Editing a Nanobody Against a Glutaredoxin Family Protein

The target is a glutaredoxin family protein from Aquificae, possibly a single domain of it.

Target sequence: MKEVKVISAVNCANCEALFQLVKDAVKNFGLNAKVEKVVDFKEVAKCGVLTTPILVVDGKVKHAGKPLPTLDQLKELIEE

Starting nanobody sequence: AVQLQASGGGFVQPGGSLRLSCAASGFTSSILIMGWFRQAPGKEREFVSAINIRDDTTYYADSVKGRFTISRDNSKNTVYLQMNSLRAEDTATYYCAALVRVYDADGLDGQQFYWGQGTQVTVSS

Structure prediction before any mutation:
């Protein structure tokens, strides 16, 4: 089971949009993943990236910032 | 124009102290968090310290806890990094950063880092 986190420093509409897209991708493609939204600047700083929101899969940063991934891109990022 | 003006870098012996300042100007949107990142030659830029502008919550990388202190003035547009007990591994270019609430064309909010020019800190015998 993949552990997927959507990380941001403060909550925002684009951060919620990525979280919803990830949930939609998991459902639409039947992915074996659990999804968590993390709103914590400390977690952003640990990722070592310069933009948010951040997509992390099994502890590895897969995407950061805009533009947000499409559903097909999320399938690939989560399954890698 | 949006600016983050960093100052206070310099040369210092191991065990010495420096105080960095960063003044923000020209921002039309709310600054949420201000802080410092650093980059040594050949390394990735790394987090050092930050302060939440609304509630004064402070953040520190483990490597600087107990040695560095972040603070801000009452205007909330200037932050300071007091760096004590400096070591050779603290040698880097220090960048001021601000996390700012931004809005896209559809009015949806997000957050984006803005970066200042670096100030050099060199700790050497």
């Amino acid at each position: 089971m993949k552990e997927v986190k959507v990380i941001s420093a403060v909550n925002c509409a684009n951060c919620e949009a990525l979280f919803q897209l990830v949930k939609d991708a998991v459902k639409n493609f039947g992915l074996n993943a659990k999804v968590e939204k993390v709103v914590d600047f400390k977690e952003v700083a640990k990722c070592g990236v310069l933009t948010t929101p951040i997509l992390v899969v099994d502890g590895k940063v897969k995407h950061a910032g805009k533009p947000l991934p499409t559903l097909d891109q999320l399938k690939e990022l989560i399954e890698e | 124009a949006v600016q983050l003006q960093a100052s206070g870098g310099g040369f210092v012996q191991p065990g010495g102290s420096l105080r960095l300042s960063c003044a923000a100007s020209g921002f039309t949107s709310s600054i949420l968090i201000m802080g410092w990142f650093r980059q040594a030659p050949g390394k990735e830029r790394e987090f050092v310290s930050a302060i939440n502008i609304r509630d004064d919550t402070t953040y520190y990388a483990d490597s600087v806890k107990g040695r560095f202190t972040i603070s801000r003035d009452n205007s909330k547009n200037t932050v300071y990094l007091q760096m004590n007990s400096l070591r050779a591994e603290d040698t880097a270019t220090y960048y001021c950063a601000a996390l700012v609430r931004v809005y896209d064309a559809d009015g949806l909010d997000g957050q984006q880092f803005y970066w200042g020019q670096g100030t050099q800190v060199t700790v050497s015998s």

The site includes the target's stretch from S8 to C15, a helix bearing F41, K42, V44 and A45, a loop from V49 to P53, and K66. The nanobody binder meets it with its three variable loops, CDR1 to CDR3, and part of its framework. Numbering is sequential along each chain and follows no antibody scheme.

All structures and outcomes here are computed rather than measured, so read every effect on binding as a prediction. Each mutant is made from the running best, initially the starting nanobody, and compared with it.

1. Q: Can L32F with I33Y be regarded as beneficial for engaging the target? A: Yes, the pair is predicted to be beneficial. Both CDR1 positions keep their target partners, V10 for position 32 and F41 for position 33, and binder Q111 gains contact with target A9. Aromatic rings may cover these nonpolar side chains more fully, though neither edit can be credited alone. Both are carried forward.

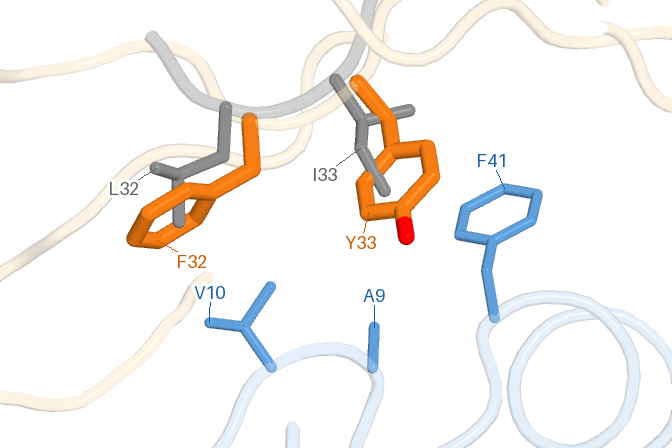
Binder edits L32F and I33Y are shown near target A9, V10 and F41, with old side chains gray, new ones orange and target residues blue. Each close-up shows one of several predicted models, with close polar atoms joined by dashes; the discussion ignores those that don't recur across predictions.

2. Q: Is binding diminished in the mutant with Y33L and F113M? A: Yes, predicted binding is diminished. Binder L33 still touches target F41. In CDR3, M113 keeps the backbone hydrogen bond to target L50 but trades the ring's packing against F41, V44 and L50 for contact with A45. New contacts elsewhere apparently cannot offset the thinner coverage of F41. Neither edit is kept.

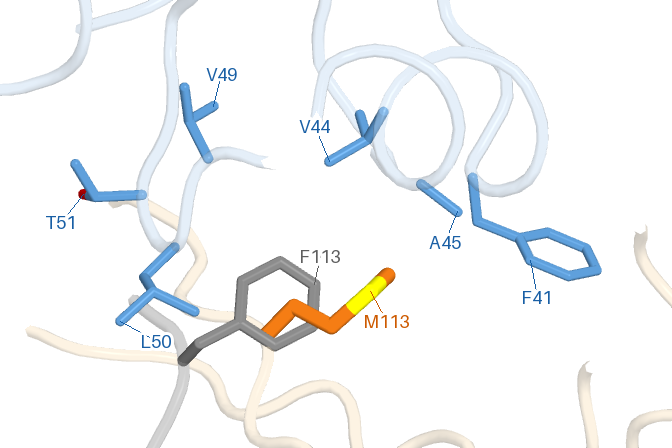
Binder edit F113M is shown with target F41, V44, A45 and L50.

3. Q: Is the mutant with F32W and D109N better, worse or the same as the running best? A: Worse, by prediction. Beforehand, binder F32 rests against target V10, while D109 in CDR3 touches target C12 and hydrogen-bonds with A13 and N14. The mutant cannot be placed reliably on the target, so there are no new contacts to explain the result. Both edits are dropped.

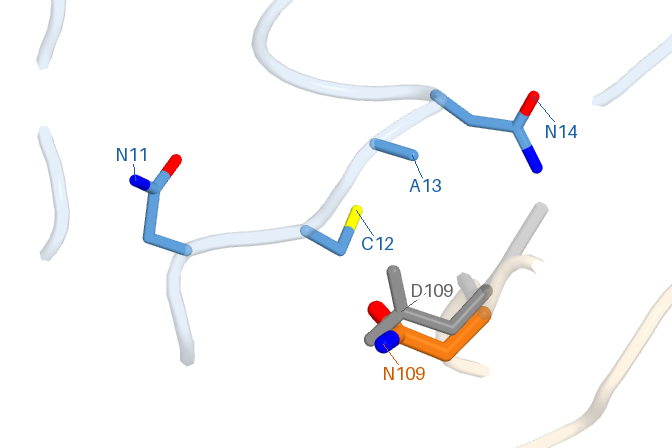
Binder edit D109N is shown beside target N11, C12, A13 and N14.

4. Q: Can Y33M with Q111Y be considered beneficial? A: No, the pair is predicted to be detrimental. In the running best, binder Y33 meets target F41, and Q111 in CDR3 hydrogen-bonds to the target backbone at A9 and V10. A rigid tyrosine may fit poorly in place of glutamine, but the mutant's position on the target is too uncertain to tell. The running best stands.

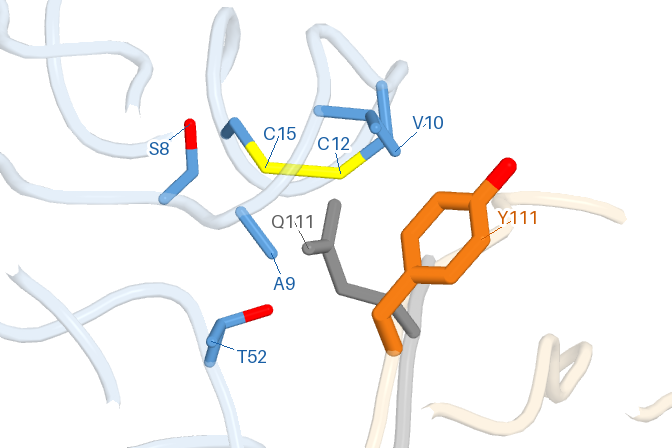
Binder edit Q111Y is shown among target A9, V10, C12 and T52.

5. Q: Do L108K and Q111D together diminish binding? A: Yes, modelled binding is diminished. In CDR3, K108 still touches target A13, but hydrogen bonds to target N14 from binder positions 104 and 108 disappear. The shorter D111 bonds to target T52 and no longer reaches A9 or V10. The loosened hold on N14 or the new charges could be responsible. Neither edit is retained.

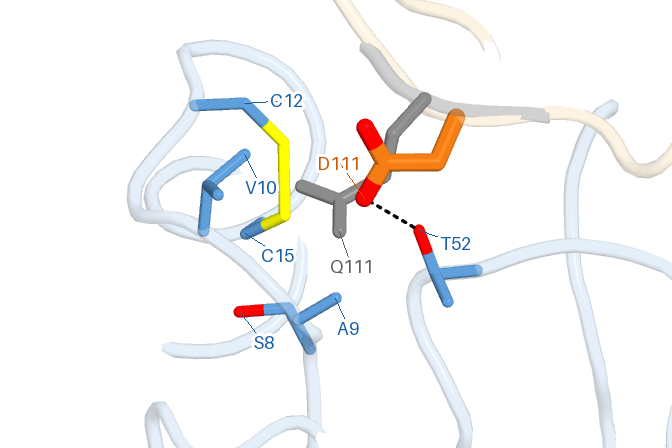
Binder edit Q111D is shown with target A9, V10 and T52.

6. Q: With N52S and Y59L, is binding better, worse or the same? A: Better, as computed. In CDR2, neither N52 nor S52 makes lasting contact with the target, and L59 meets target F41 as the tyrosine does. In the framework, F37 gains contact with target A45, and the backbone of Y60 hydrogen-bonds to target K42. The smaller leucine may let the framework settle against the helix, although S52 could contribute indirectly. Both edits are carried forward.

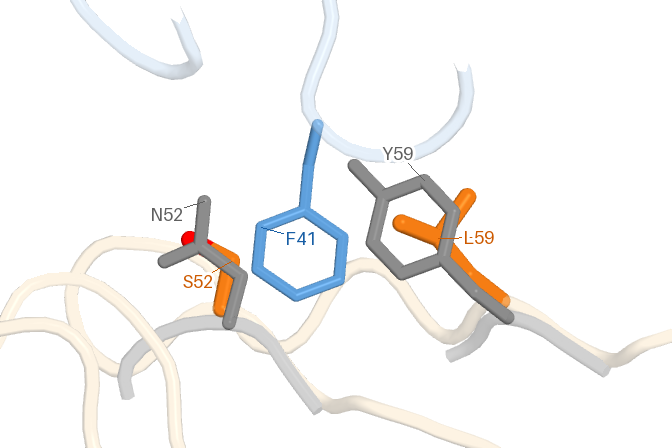
Binder edits N52S and Y59L are shown with target F41.

7. Q: Can G110Y be regarded as beneficial for engaging the target? A: Yes, the predicted benefit is large. G110 in CDR3 only grazes target C12 and N14, whereas Y110 lies against target T52 and K66. Binder Q112 also gains a hydrogen bond to the backbone of target L50. The ring probably fills space that glycine leaves empty, and it suits the nonpolar parts of threonine and lysine. The edit joins the running best.

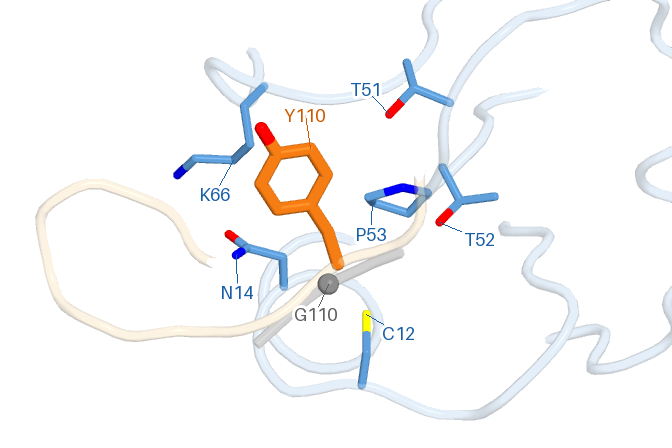
Binder edit G110Y is shown with target C12, N14, T52 and K66.

8. Q: Is binding diminished in the mutant with Y33W and L59Y? A: Yes, predicted binding is greatly diminished. Binder W33 still meets target F41, but position 59 loses F41 and touches only target K42. Framework contacts from F37 to target A45, and from F47 and Y60 to K42, vanish. This partly reverses the gains of mutant 6, suggesting that extra bulk holds the framework off the helix. Both edits are dropped.

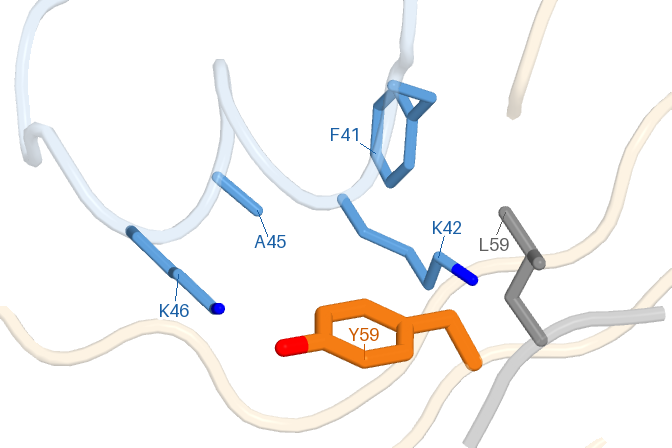
Binder edit L59Y is shown beside target F41, K42 and A45.

9. Q: Is the Q112E mutant better, worse or the same as the running best? A: About the same, by prediction. Binder Q112 hydrogen-bonds to target T51 and the backbone of L50, while E112, lacking the amide donor, only brushes them. These bonds therefore seem to add little, perhaps because water can replace them. Q112 stays.

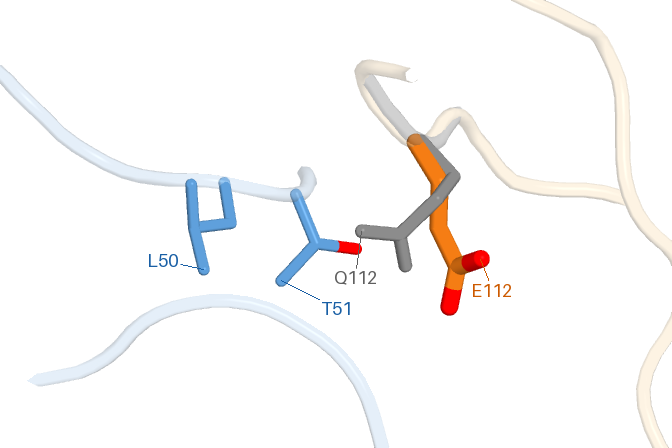
Binder edit Q112E is shown with target L50 and T51.

10. Q: Can F113V be considered beneficial? A: No, it is predicted to be strongly detrimental. Binder F113 spans target F41, V44 and L50 and shares a backbone hydrogen bond with L50. Valine retains only the packing against L50, and framework contacts with target K42 also go. The small, branched side chain probably cannot bridge the target's helix and loop. F113 stays.

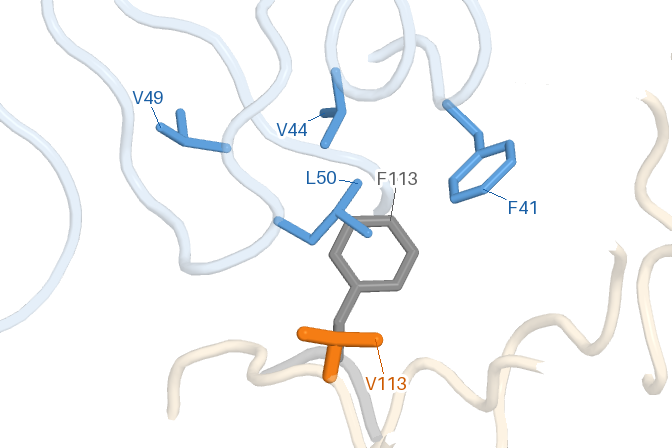
Binder edit F113V is shown with target F41, V44, V49 and L50.

11. Q: Is binding diminished in the D104R mutant? A: Yes, computed binding falls sharply. D104 in CDR3 forms a salt bridge with target K66 and a hydrogen bond with target N14. Arginine would put a positive charge near the lysine, so repulsion is plausible, but the mutant has no dependable bound structure to confirm it. The edit is dropped.

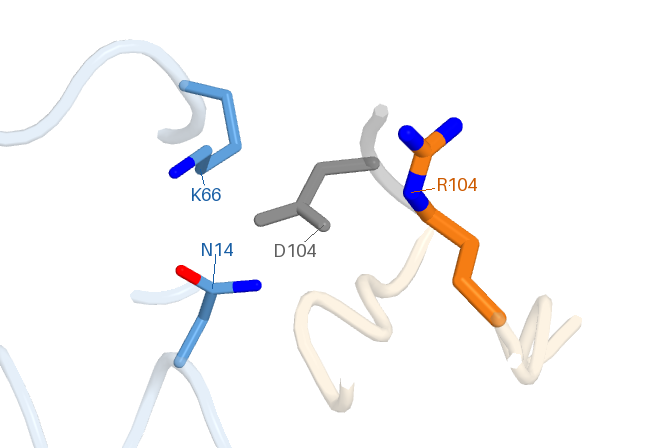
Binder edit D104R is shown laid onto the earlier design's pose, with target N14 and K66.

12. Q: Does Q111S leave binding better, worse or the same? A: About the same, as modelled. Serine gives up the hydrogen bonds to target A9 and V10 but keeps the backbone bonds with target T51 and T52 and a side-chain bond to T52. A small, neutral polar residue appears sufficient here, so lost reach alone is unlikely to explain mutant 5. The running best keeps Q111.

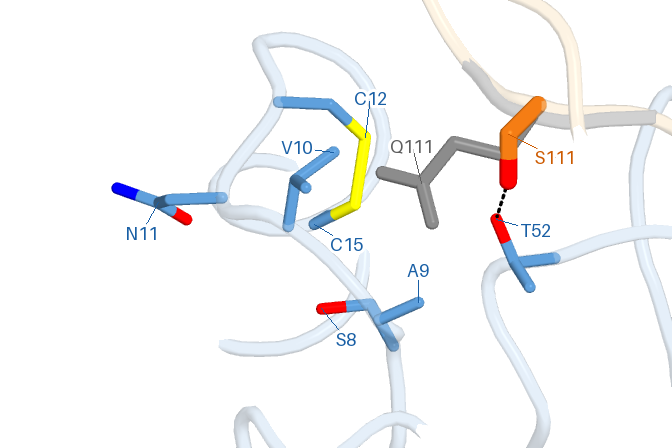
Binder edit Q111S is shown among target A9, V10 and T52.

13. Q: Can L108S with Y110I be regarded as beneficial? A: No, the pair is predicted to be highly detrimental. Binder S108 leaves target A13 and hydrogen-bonds to N14 and K66, while I110 touches those same residues but misses target T52. Binder D106 gains a salt bridge with K66, and D104 loses its bond to N14. The new polar contacts seem a poor exchange for the lost packing. Neither edit is kept.

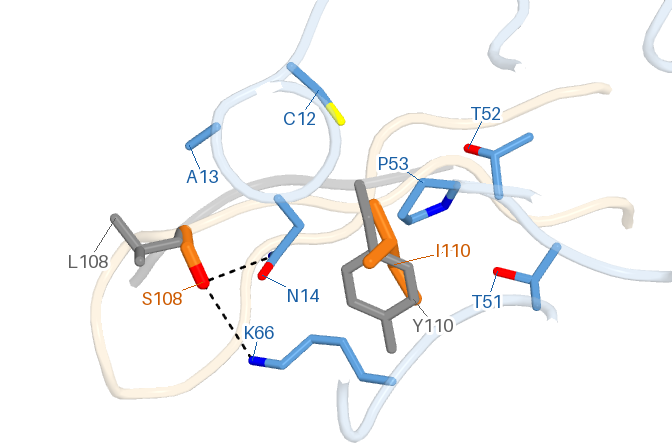
Binder edits L108S and Y110I are shown with target A13, N14, T52 and K66.

14. Q: Do Q111E and F113L together diminish binding? A: Yes, predicted binding is much diminished. Binder E111 preserves the glutamine's contacts. L113 holds on to target L50, backbone bond included, but loses target F41 and V44, and binder K65 comes near the like-charged target K42. Losing the ring is a likely cause, consistent with F113V, though the new charge at 111 may also carry a cost. Both edits are dropped.

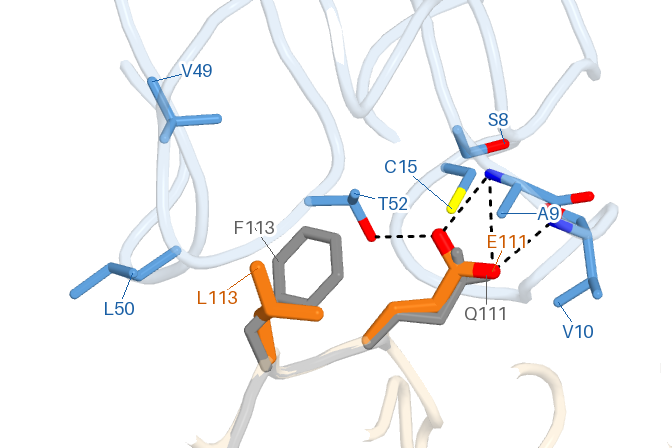
Binder edits Q111E and F113L are shown with target A9, V10, L50 and T52.

15. Q: Is the L99F mutant better, worse or the same as the running best? A: Far worse, by prediction. L99 in CDR3 touches target F41, and phenylalanine additionally reaches target A9, V44 and T52. However, binder F37 and F47 lose target A45 and K42, respectively, and Q112 loses its bond to target L50. The larger ring may act as a wedge, gaining local contacts at its neighbours' expense. L99 stays.

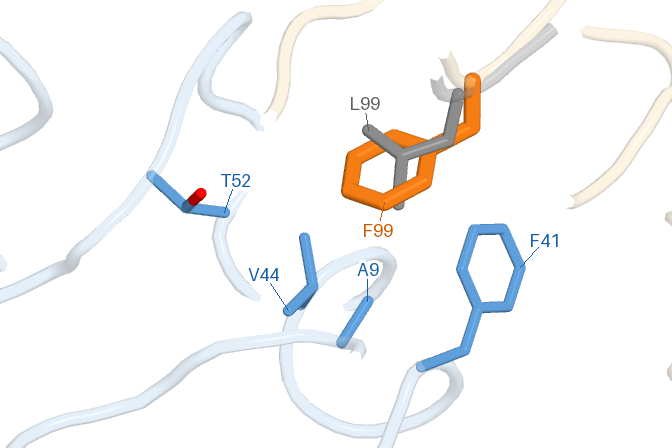
Binder edit L99F is shown among target A9, F41, V44 and T52.

16. Q: Can F32Y with D109F be considered beneficial? A: No, the predicted loss is large. Binder Y32 still rests on target V10. F109 keeps contact with target C12 but loses the hydrogen bond to A13 and the backbone-to-backbone bond with N14. Aspartate often accepts hydrogen bonds from exposed backbone at the start of a helix, which phenylalanine's ring cannot do. That may explain the loss, though neither edit is tested alone. Neither is kept.

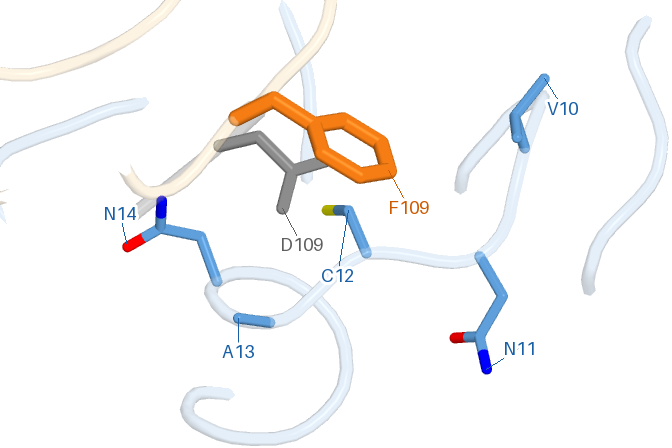
Binder edit D109F is shown beside target C12, A13 and N14.

The overall best design is mutant 7, which carries L32F, I33Y, N52S, Y59L and G110Y. It is predicted to bind far better than the starting nanobody, and its interface is modelled with confidence.

Final sequence: AVQLQASGGGFVQPGGSLRLSCAASGFTSSIFYMGWFRQAPGKEREFVSAISIRDDTTLYADSVKGRFTISRDNSKNTVYLQMNSLRAEDTATYYCAALVRVYDADGLDYQQFYWGQGTQVTVSS

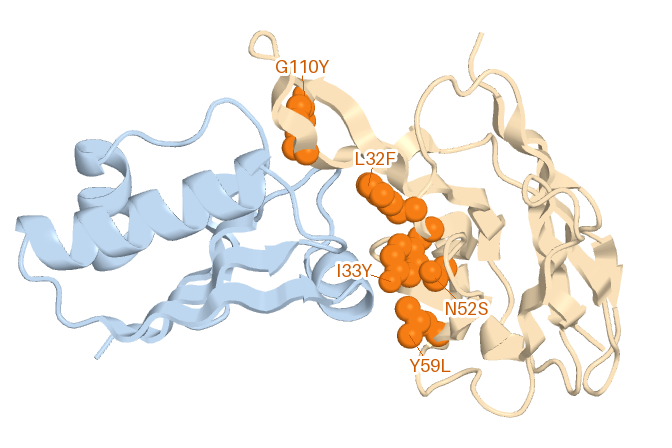
The final complex is shown with the target pale blue, the binder pale orange and side chains that differ from the start as orange spheres.

Around target F41, the predictions favor a closely fitted hydrophobic surface made of binder Y33, F47, A50, L59, L99 and F113, with F32 nearby on target V10. Phenylalanine at 113 and leucine at 99 have the clearest support, since the preferences at 32, 33 and 59 come from paired edits. Side chains here apparently need to leave room for the framework to meet target K42 and A45.

Along CDR3, the predictions favor tyrosine at 110 against target T52 and K66, and an acidic residue at 104 facing K66. More tentatively, they favor leucine at 108 on target A13 and aspartate at 109 bonding to the nearby backbone. Position 111 accepts neutral, polar glutamine or serine, and 112 accepts glutamine or glutamate.

The predictions argue against a smaller side chain at 113, a larger one at 99 and a positive charge at 104. On the weaker evidence of paired edits, they also discourage further bulk at 33 and 59 and an acidic or aromatic residue at 111.